The target was an RNA polymerase sigma-70 factor from Bacteroidota, one of a family of proteins that guide bacterial RNA polymerase to promoters. The site lay on its C-terminal helices, where nonpolar and aromatic side chains sat among arginines, lysines and a few acidic residues.

Target sequence: MRILSSHSHRKIQQGDIKEFEKVFRKFYSSLCRLAFHFTRDRDTAEEIVQDMFYNYWKKKEKIDITGSIEAYLYQAVRNRCLKWIEHIKVQNRYTKEMELQNRIIESGDHTEMETAELNHIIDETLRQLPERCREIFILNRFEGLKYREIATKLSISIKTVEANMGKSLKIFRDRLNLYYQLTR

The starting binder was a 66-residue miniprotein with two helices joined by a loop: MTKREELRRKIKALLDGLEEVEEIMEYLREEGDEDDEEYSEIMDELSEIANILENIVIKVLKELAR

A model of the two together, with the target as the first chain:
């Protein structure tokens, strides 16, 4: 159902601050969890999301949302996180992450909401992952990159990608086993 | 055996299967030639199987938590 998303953006473009506040409250927590996956720092994640919302409000008349407002917000936060990561990777072999863009846009807002609700277990897994493991896991599971594509994007060997994914899969399975035990 | 208990046994089997997929991937990584294209394709396919199993387990575990 996309009618509510189009309605919300149109109202916000007209300066409806109450509608903006509803959108902010509805998505803030999940967008911060997305940003935390990249930053591993709560304050930085919140700053990224807050800056994204501020920019959206300031530029609302110029923004043309062709899909849902939800898809736009997730894409905007993800793009800001990738730029933040590139900024942090000073002097390292990290070079490119720009080829991540297409999957989220194609999925639409309804699929992204269902993914966010299902991702609570994934969020807990990502908090336990070492930084390199988390980066690679996100590229594979959220952005849909194959291992070779990740290796090329990060300028590392495919064996390094595989090793980091192996660690991530074990941690994720351990988390799933914990939830399995708790659902008795 | 209740319907809930039966479902829990099937989810445990999927979690065991996920562990088997991970062990296969680790074995192939230790033995495989990273320049071999078939090796890379098999690793990608196993990763996709793991992804599917993980998602199914998550969805069913949420139903059990109700």
């Amino acid at each position: 159902m996309r009618i509510l998303s189009s309605h919300s953006h149109r109202k916000i473009q007209q300066g409806d601050i109450k509608e903006f506040e509803k959108v902010f409250r509805k998505f803030y927590s999940s967008l911060c969890r997305l940003a935390f996956h990249f930053t591993r720092d709560r304050d930085t994640a919140e700053e990224i999301v807050q800056d994204m919302f501020y920019n959206y409000w300031k530029k609302k008349e110029k923004i043309d949302i062709t899909g849902s407002i939800e898809a736009y917000l997730y894409q905007a936060v993800r793009n800001r996180c990738l730029k933040w990561i590139e900024h942090i990777k000073v002097q390292n072999r990290y070079t490119k992450e720009m080829e991540l863009q297409n999957r989220i846009i194609e999925s639409g807002d309804h699929t992204e909401m269902e993914t966010a609700e299902l991702n609570h277990i994934i969020d807990e897994t990502l908090r336990q992952l070492p930084e390199r493991c988390r980066e690679i896991f996100i590229l594979n599971r959220f952005e849909g990159l194959k291992y070779r594509e990740i290796a090329t994007k990060l300028s590392i060997s495919i064996k390094t990608v595989e090793a980091n994914m192996g660690k991530s899969l074990k941690i994720f399975r351990d988390r799933l086993n914990l939830y399995y035990q708790l659902t008795r | 055996m209740t319907k809930r208990e039966e479902l829990r046994r099937k989810i445990k089997a999927l979690l065991d299967g996920l562990e088997e997929v991970e062990e296969i991937m680790e074995y192939l990584r230790e033995e495989g030639d990273e320049d071999d294209e078939e090796y890379s394709e098999i690793m990608d396919e196993l990763s996709e199987i793991a992804n599917i199993l993980e998602n199914i387990v998550i969805k069913v575990l949420k139903e059990l938590a109700r």

Every statement about binding here rests on a predicted score for the interface, and the structures too were computed rather than measured. All swaps were in the binder, and residues numbered above 66 belong to the target.

## Variant 1

With E22L and E34P, computed binding went down from the starting design. In the first helix, leucine still lay against target L169 and R173 but could not keep the salt bridge E22 had made with R173. The loop proline stayed against I158 and K159. The lost charge pair was a plausible cause, though a stiffer loop may also have mattered.

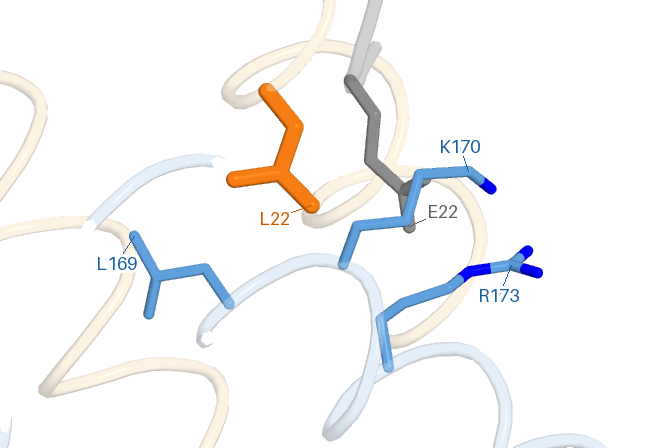
E22L, with the old side chain in gray, the new one in orange, and target L169, K170 and R173 in blue. Here and below, any dashes link polar atoms that lie close in one sampled model; the text goes by what most predictions agree on, which may be fewer bonds.

## Variant 2

R4Q, R29D and E54K made the modelled interaction far weaker, leaving no reliable placement for the binder. R4 had hydrogen-bonded to the target's C-terminal backbone, R29 had rested on E162 and A163, and E54 had paired with R141. The swaps at 29 and 54 would both bring like charges together, which may have contributed.

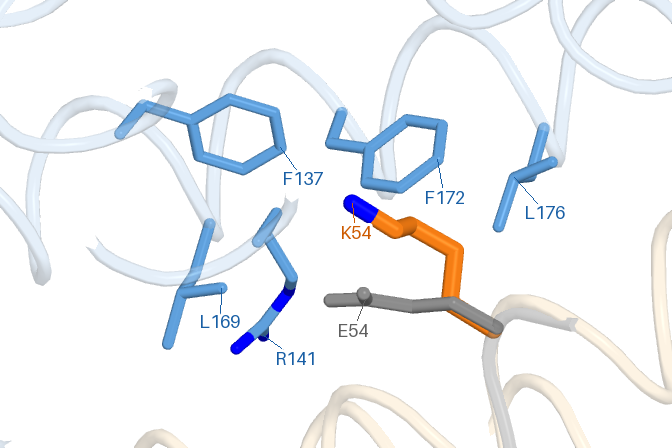
E54K, overlaid on the earlier design's pose, near target F137, R141 and F172.

## Variant 3

The pair E19K and E34S was superior to the start by the score and became the best design so far. Lysine 19 leaned on target R173 just as glutamate had. In the loop, serine gave up I158, stayed against K159 and gained a backbone hydrogen bond to R148. That bond may have helped, but neither swap was tested alone.

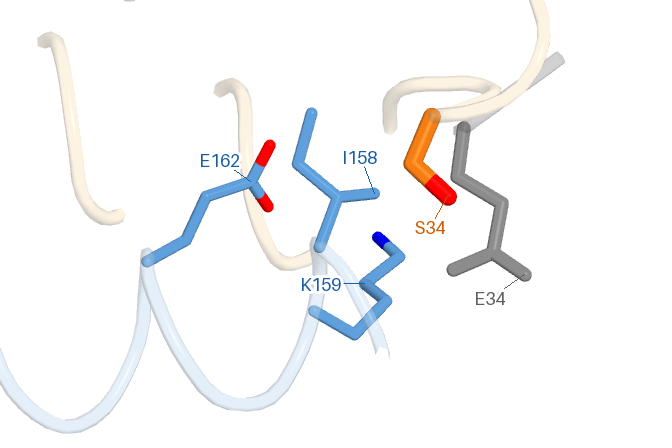
E34S near target I158, K159 and E162, with the old binder overlaid on the new pose.

## Variant 4

R4W, G32D and S34V sent computed binding sharply down. R4 had bonded to the backbone of target T183, G32 had grazed K159, and S34 had held R148 through its backbone. No trustworthy complex emerged to show what changed, although replacing glycine and adding a branched valine could have strained the loop.

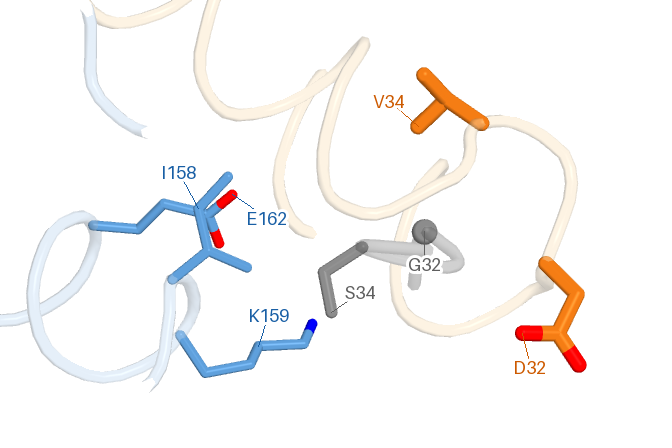
S34V and G32D, placed on the earlier design's pose, beside target I158, K159 and E162.

## Variant 5

The modelled interaction got stronger with L15F, S47T and E54L, and all three were carried forward. Phenylalanine 15 reached target L176 as well as N177 and Y180. In the second helix, threonine 47 kept the hydrogen bond to Y147 and added contact with M165, while binder N51 took over bonds to N140 and R141.

Leucine 54 traded a salt bridge with R141 for packing against F137 and R141, and kept F172. Fuller nonpolar contact probably outweighed the lost charge pair, though the credit belonged to the set.

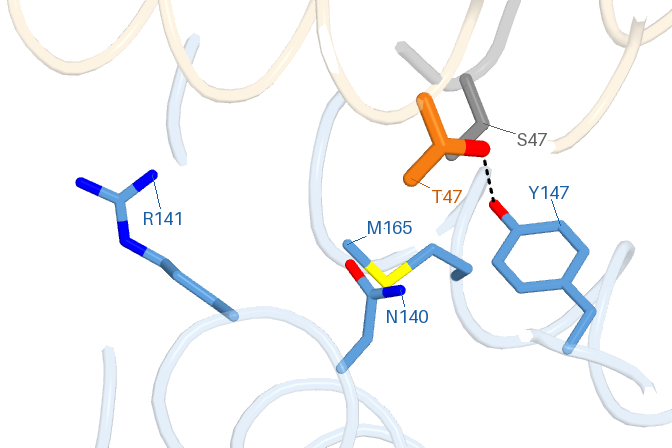
S47T among target N140, R141, Y147 and M165.

## Variant 6

K19Y, E22W and K62Q proved far inferior by the score to variant 5, and the binder's position became uncertain. K19 had touched target R173, E22 had formed a salt bridge with it, and K62 had lain on L118. Two large rings may have crowded R173 while depriving it of its acidic partner.

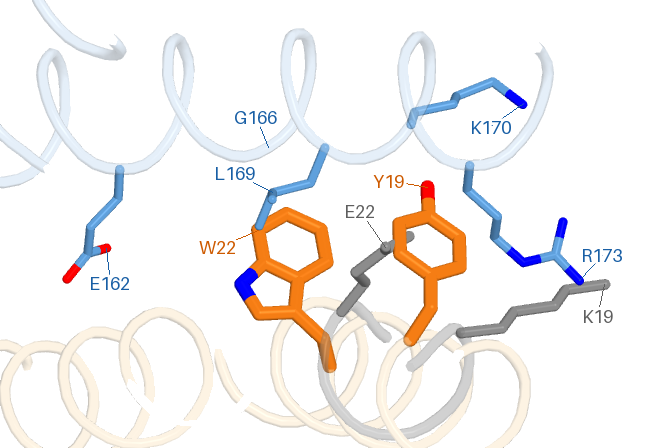
E22W and K19Y near target L169, K170 and R173.

## Variant 7

After L18Y and L54H, computed binding dropped steeply. Tyrosine 18 stayed on target R173 and added packing with L169 and a hydrogen bond to its backbone. Histidine 54 kept R141 and F172 but lost F137. A polar ring may have suited that greasy patch poorly, or the tyrosine may have been too bulky despite its new contacts.

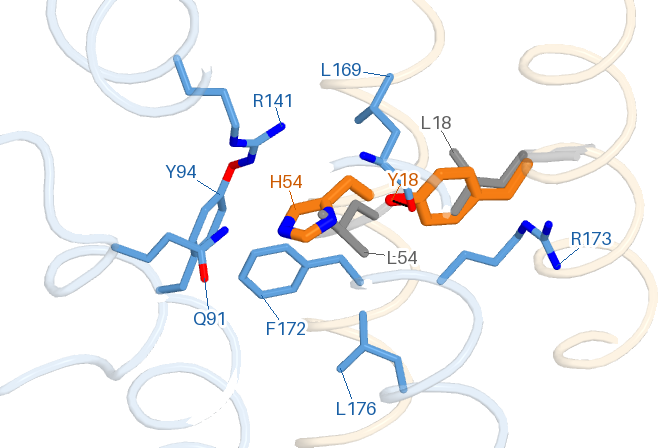
L54H and L18Y with target R141, L169, F172 and R173.

## Variant 8

L18Q, K19E and R29Y left the modelled interaction about the same, so variant 5 remained the best design so far. Positions 18 and 19 still met target R173. Tyrosine 29 kept E162 and A163 and picked up K159, while binder T47 slipped off M165. Either the changes mattered little or they offset one another.

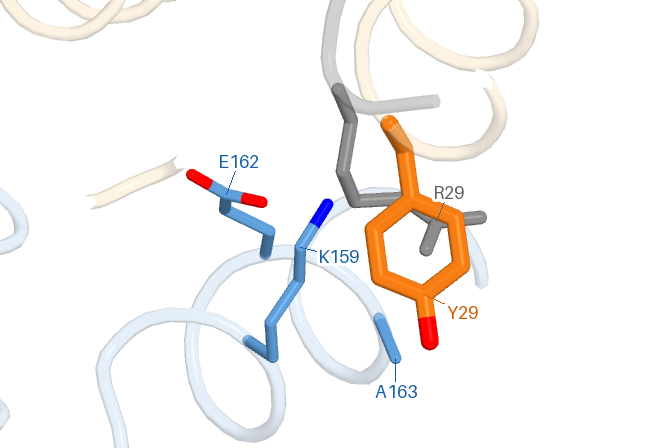
R29Y beside target K159, E162 and A163.

## Variant 9

With K19W, R29V and L54W, the modelled interaction became much weaker and no dependable arrangement was found. K19 had rested on target R173, R29 on E162 and A163, and L54 among F137, R141 and F172. Tryptophan may have been too large for the leucine's space, though the other swaps could share the blame.

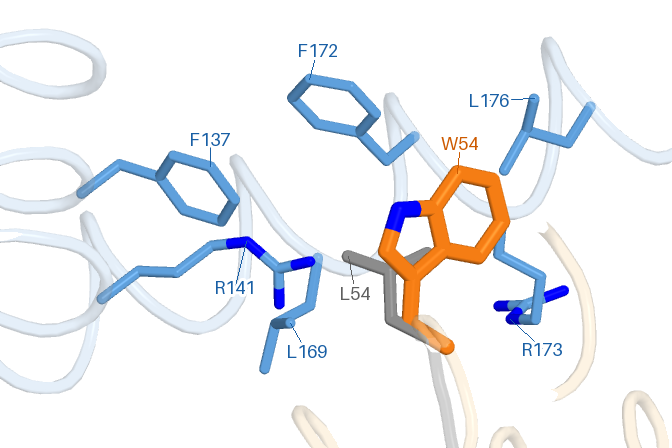
L54W, superimposed on the earlier design's pose, among target F137, R141 and F172.

## Variant 10

The design carrying K19M and D44E was inferior by the score. Methionine preserved the contact with target R173. Glutamate 44 still touched K146 but lost aspartate's hydrogen bond to the Y147 backbone, and binder N51 lost a bond to R141. With the charge at 44 unchanged, this suggested that side-chain length mattered there.

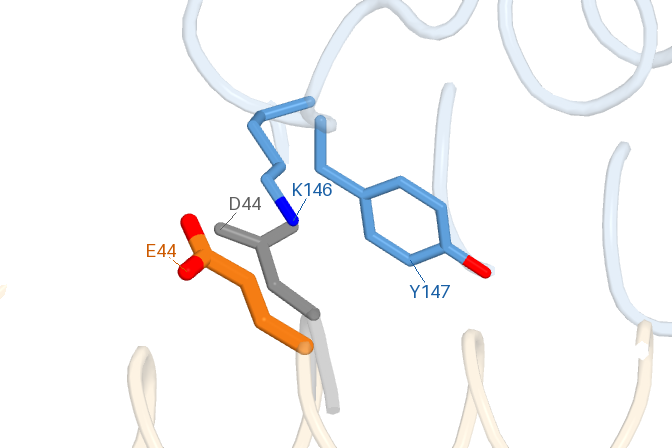
D44E next to target K146 and Y147.

## Variant 11

Computed binding held roughly level with R29E and S40F, and neither was kept. Glutamate 29 made a backbone hydrogen bond to target K159 but sat near the similarly charged E162. Phenylalanine 40 replaced a hydrogen bond to R148 with packing on R148 and I158, and binder E37 paired with R148. Packing lost elsewhere, on E162 and L169, may have cancelled these gains.

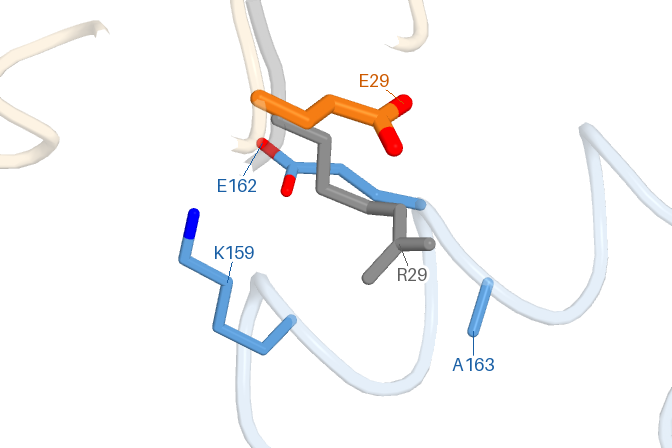
R29E with target K159, E162 and A163.

## Variant 12

F15R, L18E and T47F drove computed binding far down, with no clear docking position. F15 had covered target L176, N177 and Y180, L18 had met R173, and T47 had hydrogen-bonded to Y147. The swaps put charges on a nonpolar face and a large ring in place of a small hydroxyl-bearing side chain, and either could have disrupted the fit.

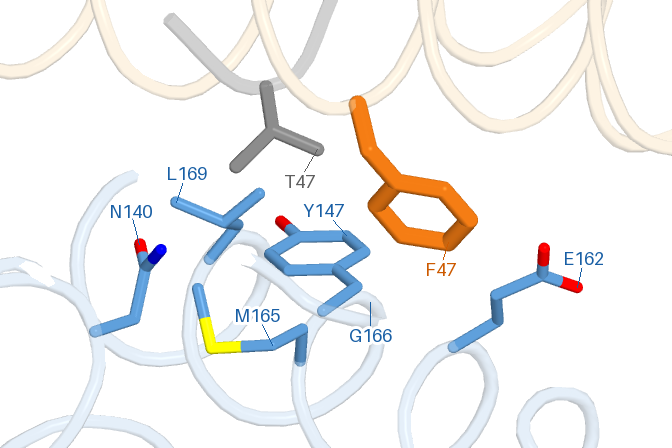
T47F near target N140, Y147 and M165.

## Variant 13

N55D and R66Q strengthened the modelled interaction, replacing variant 5 as the best design so far. Aspartate 55 turned a hydrogen bond with target R141 into a salt bridge while keeping nearly the same shape. The terminal residue 66 only brushed the target before and after, so the new charge pair seemed the likelier cause, although it was not isolated.

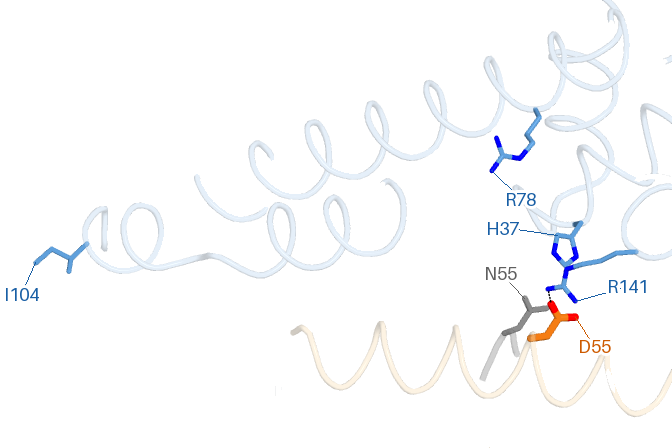
N55D with target R78, I104 and R141.

## Variant 14

Against variant 13, A50R and V57L were far inferior by the score, and the complex could not be modelled reliably. A50 had sat against target L169, while V57 had just skimmed L176. A close approach of the two helices at position 50 may have left no room for arginine.

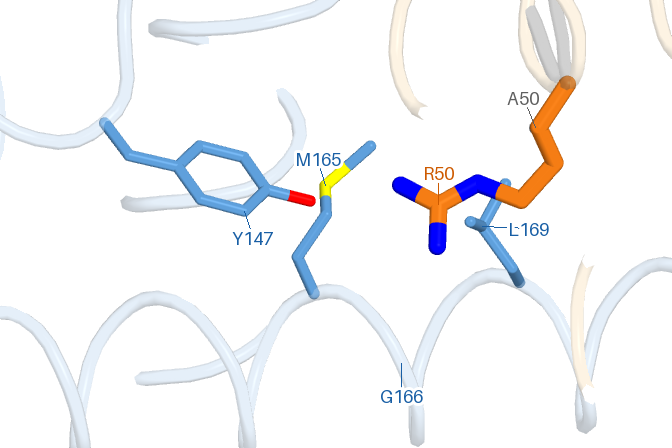
A50R, overlaid on the earlier design's pose, facing target M165, G166 and L169.

## Variant 15

F15E and M43R greatly weakened the modelled interaction, leaving the binder without a convincing position. F15 had lain across target L176, N177 and Y180, and M43 against E162. Arginine might in principle pair with E162, but any such benefit did not rescue the design. As in variant 12, a charge at 15 was a likely liability.

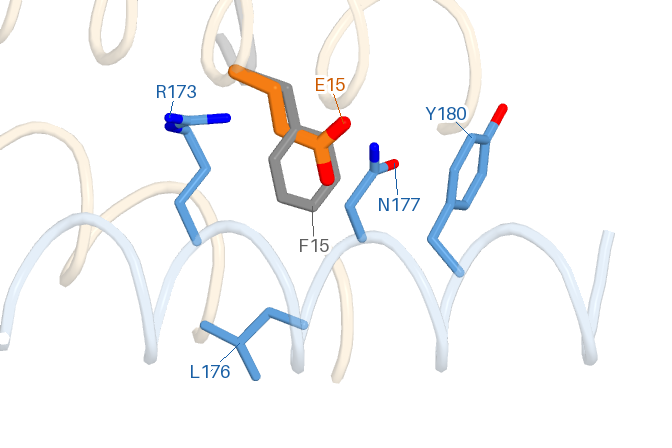
F15E, placed on the earlier design's pose, near target L176, N177 and Y180.

## Variant 16

S34K and Y39D came out about even by the score and were not retained. Lysine 34 lost the backbone hydrogen bond to target R148 and made only glancing contacts. Aspartate 39 gave up the tyrosine's hold on E162, while binder M43 gained Y147 and L54 lost F137. The lost contacts appeared dispensable in this setting.

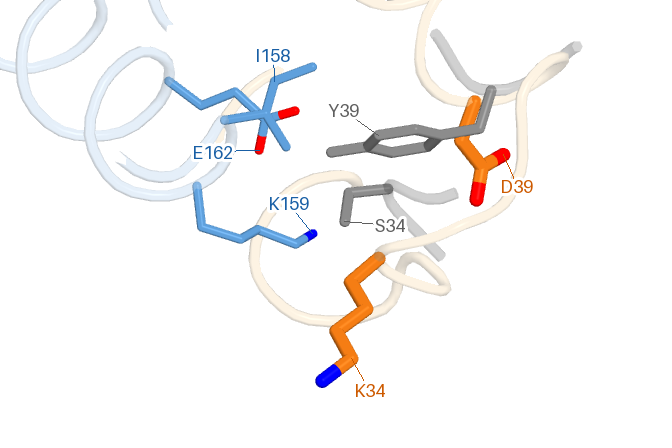
S34K and Y39D near target I158, K159 and E162.

## Variant 17

Computed binding fell a long way with F15H, K19L and L61N, and no credible bound structure resulted. K19 had touched target R173, while F15 and L61 had shared L176 and Y180, with L61 also reaching L118 and Y179. Making both 15 and 61 more polar probably undermined this hydrophobic cluster.

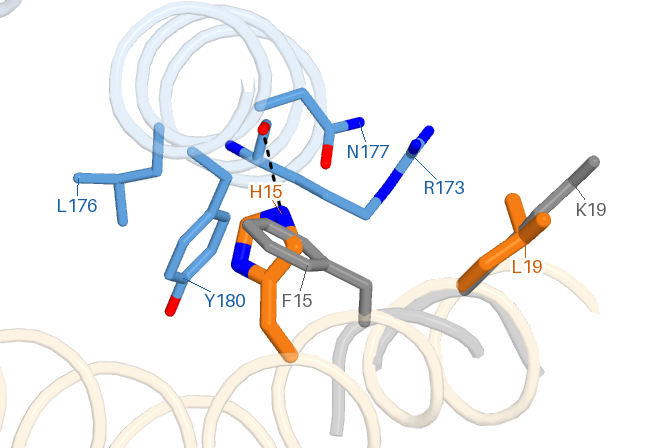
F15H and K19L, superimposed on the earlier design's pose, with target R173, L176 and Y180.

## Variant 18

With R29H and E37D, computed binding went up over variant 13, and both swaps were kept. Histidine 29 preserved the arginine's contacts, adding a hydrogen bond to target E162 and packing against K159. Aspartate 37 formed a salt bridge with R148, where glutamate had made no lasting contact, and the backbone of binder D35 also bonded to R148. Together these may have secured the loop end of the binder, even though L54 lost F137.

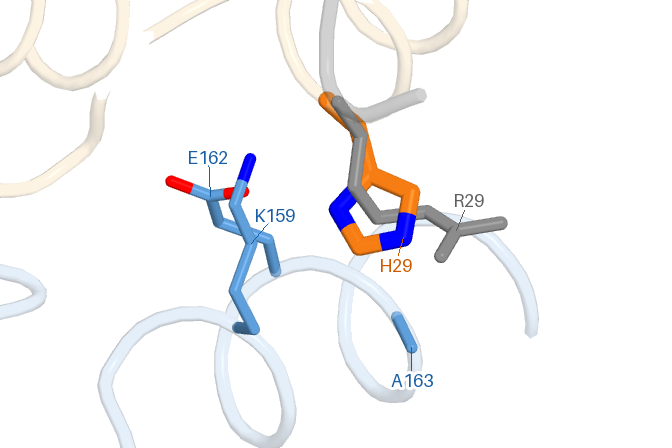
R29H against target K159, E162 and A163.

## The best design

Variant 18 was the best overall and far superior to the start by the score, with a confidently predicted interface. It carried L15F, E19K, R29H, E34S, E37D, S47T, E54L, N55D and R66Q.

Final sequence: MTKREELRRKIKALFDGLKEVEEIMEYLHEEGDSDDDEYSEIMDELTEIANILLDIVIKVLKELAQ

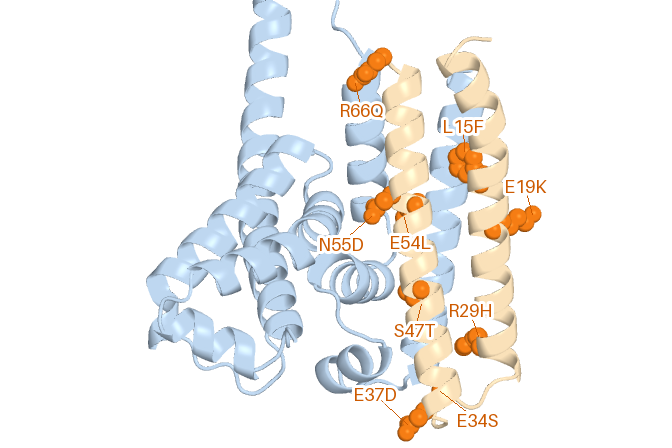
The final complex, with the target in pale blue, the binder in pale orange and the side chains that differ from the start as orange spheres.

## What this target wants

The predictions favored a nonpolar core, with binder F15, I58 and L61 around target L176, I11 and L64 on Y180, and a medium-sized leucine at 54 against F172. Around it, they favored acids facing the target's arginines: E22 with R173, D37 with R148 and D55 with R141. Compact polar side chains supplied hydrogen bonds, from H29 to E162, from D44 and T47 to Y147, and from N51 to N140 and R141. Positions 29, 34, 39 and 40 accepted some quite different residues with little net change.

Because swaps always came in groups, the warnings are inferences. The predictions disfavored charged or polar residues at 15 and 61, bulky ones at 47 and 50, and lysine, histidine or tryptophan at 54. They also argued against removing the acid at 22 or lengthening the one at 44.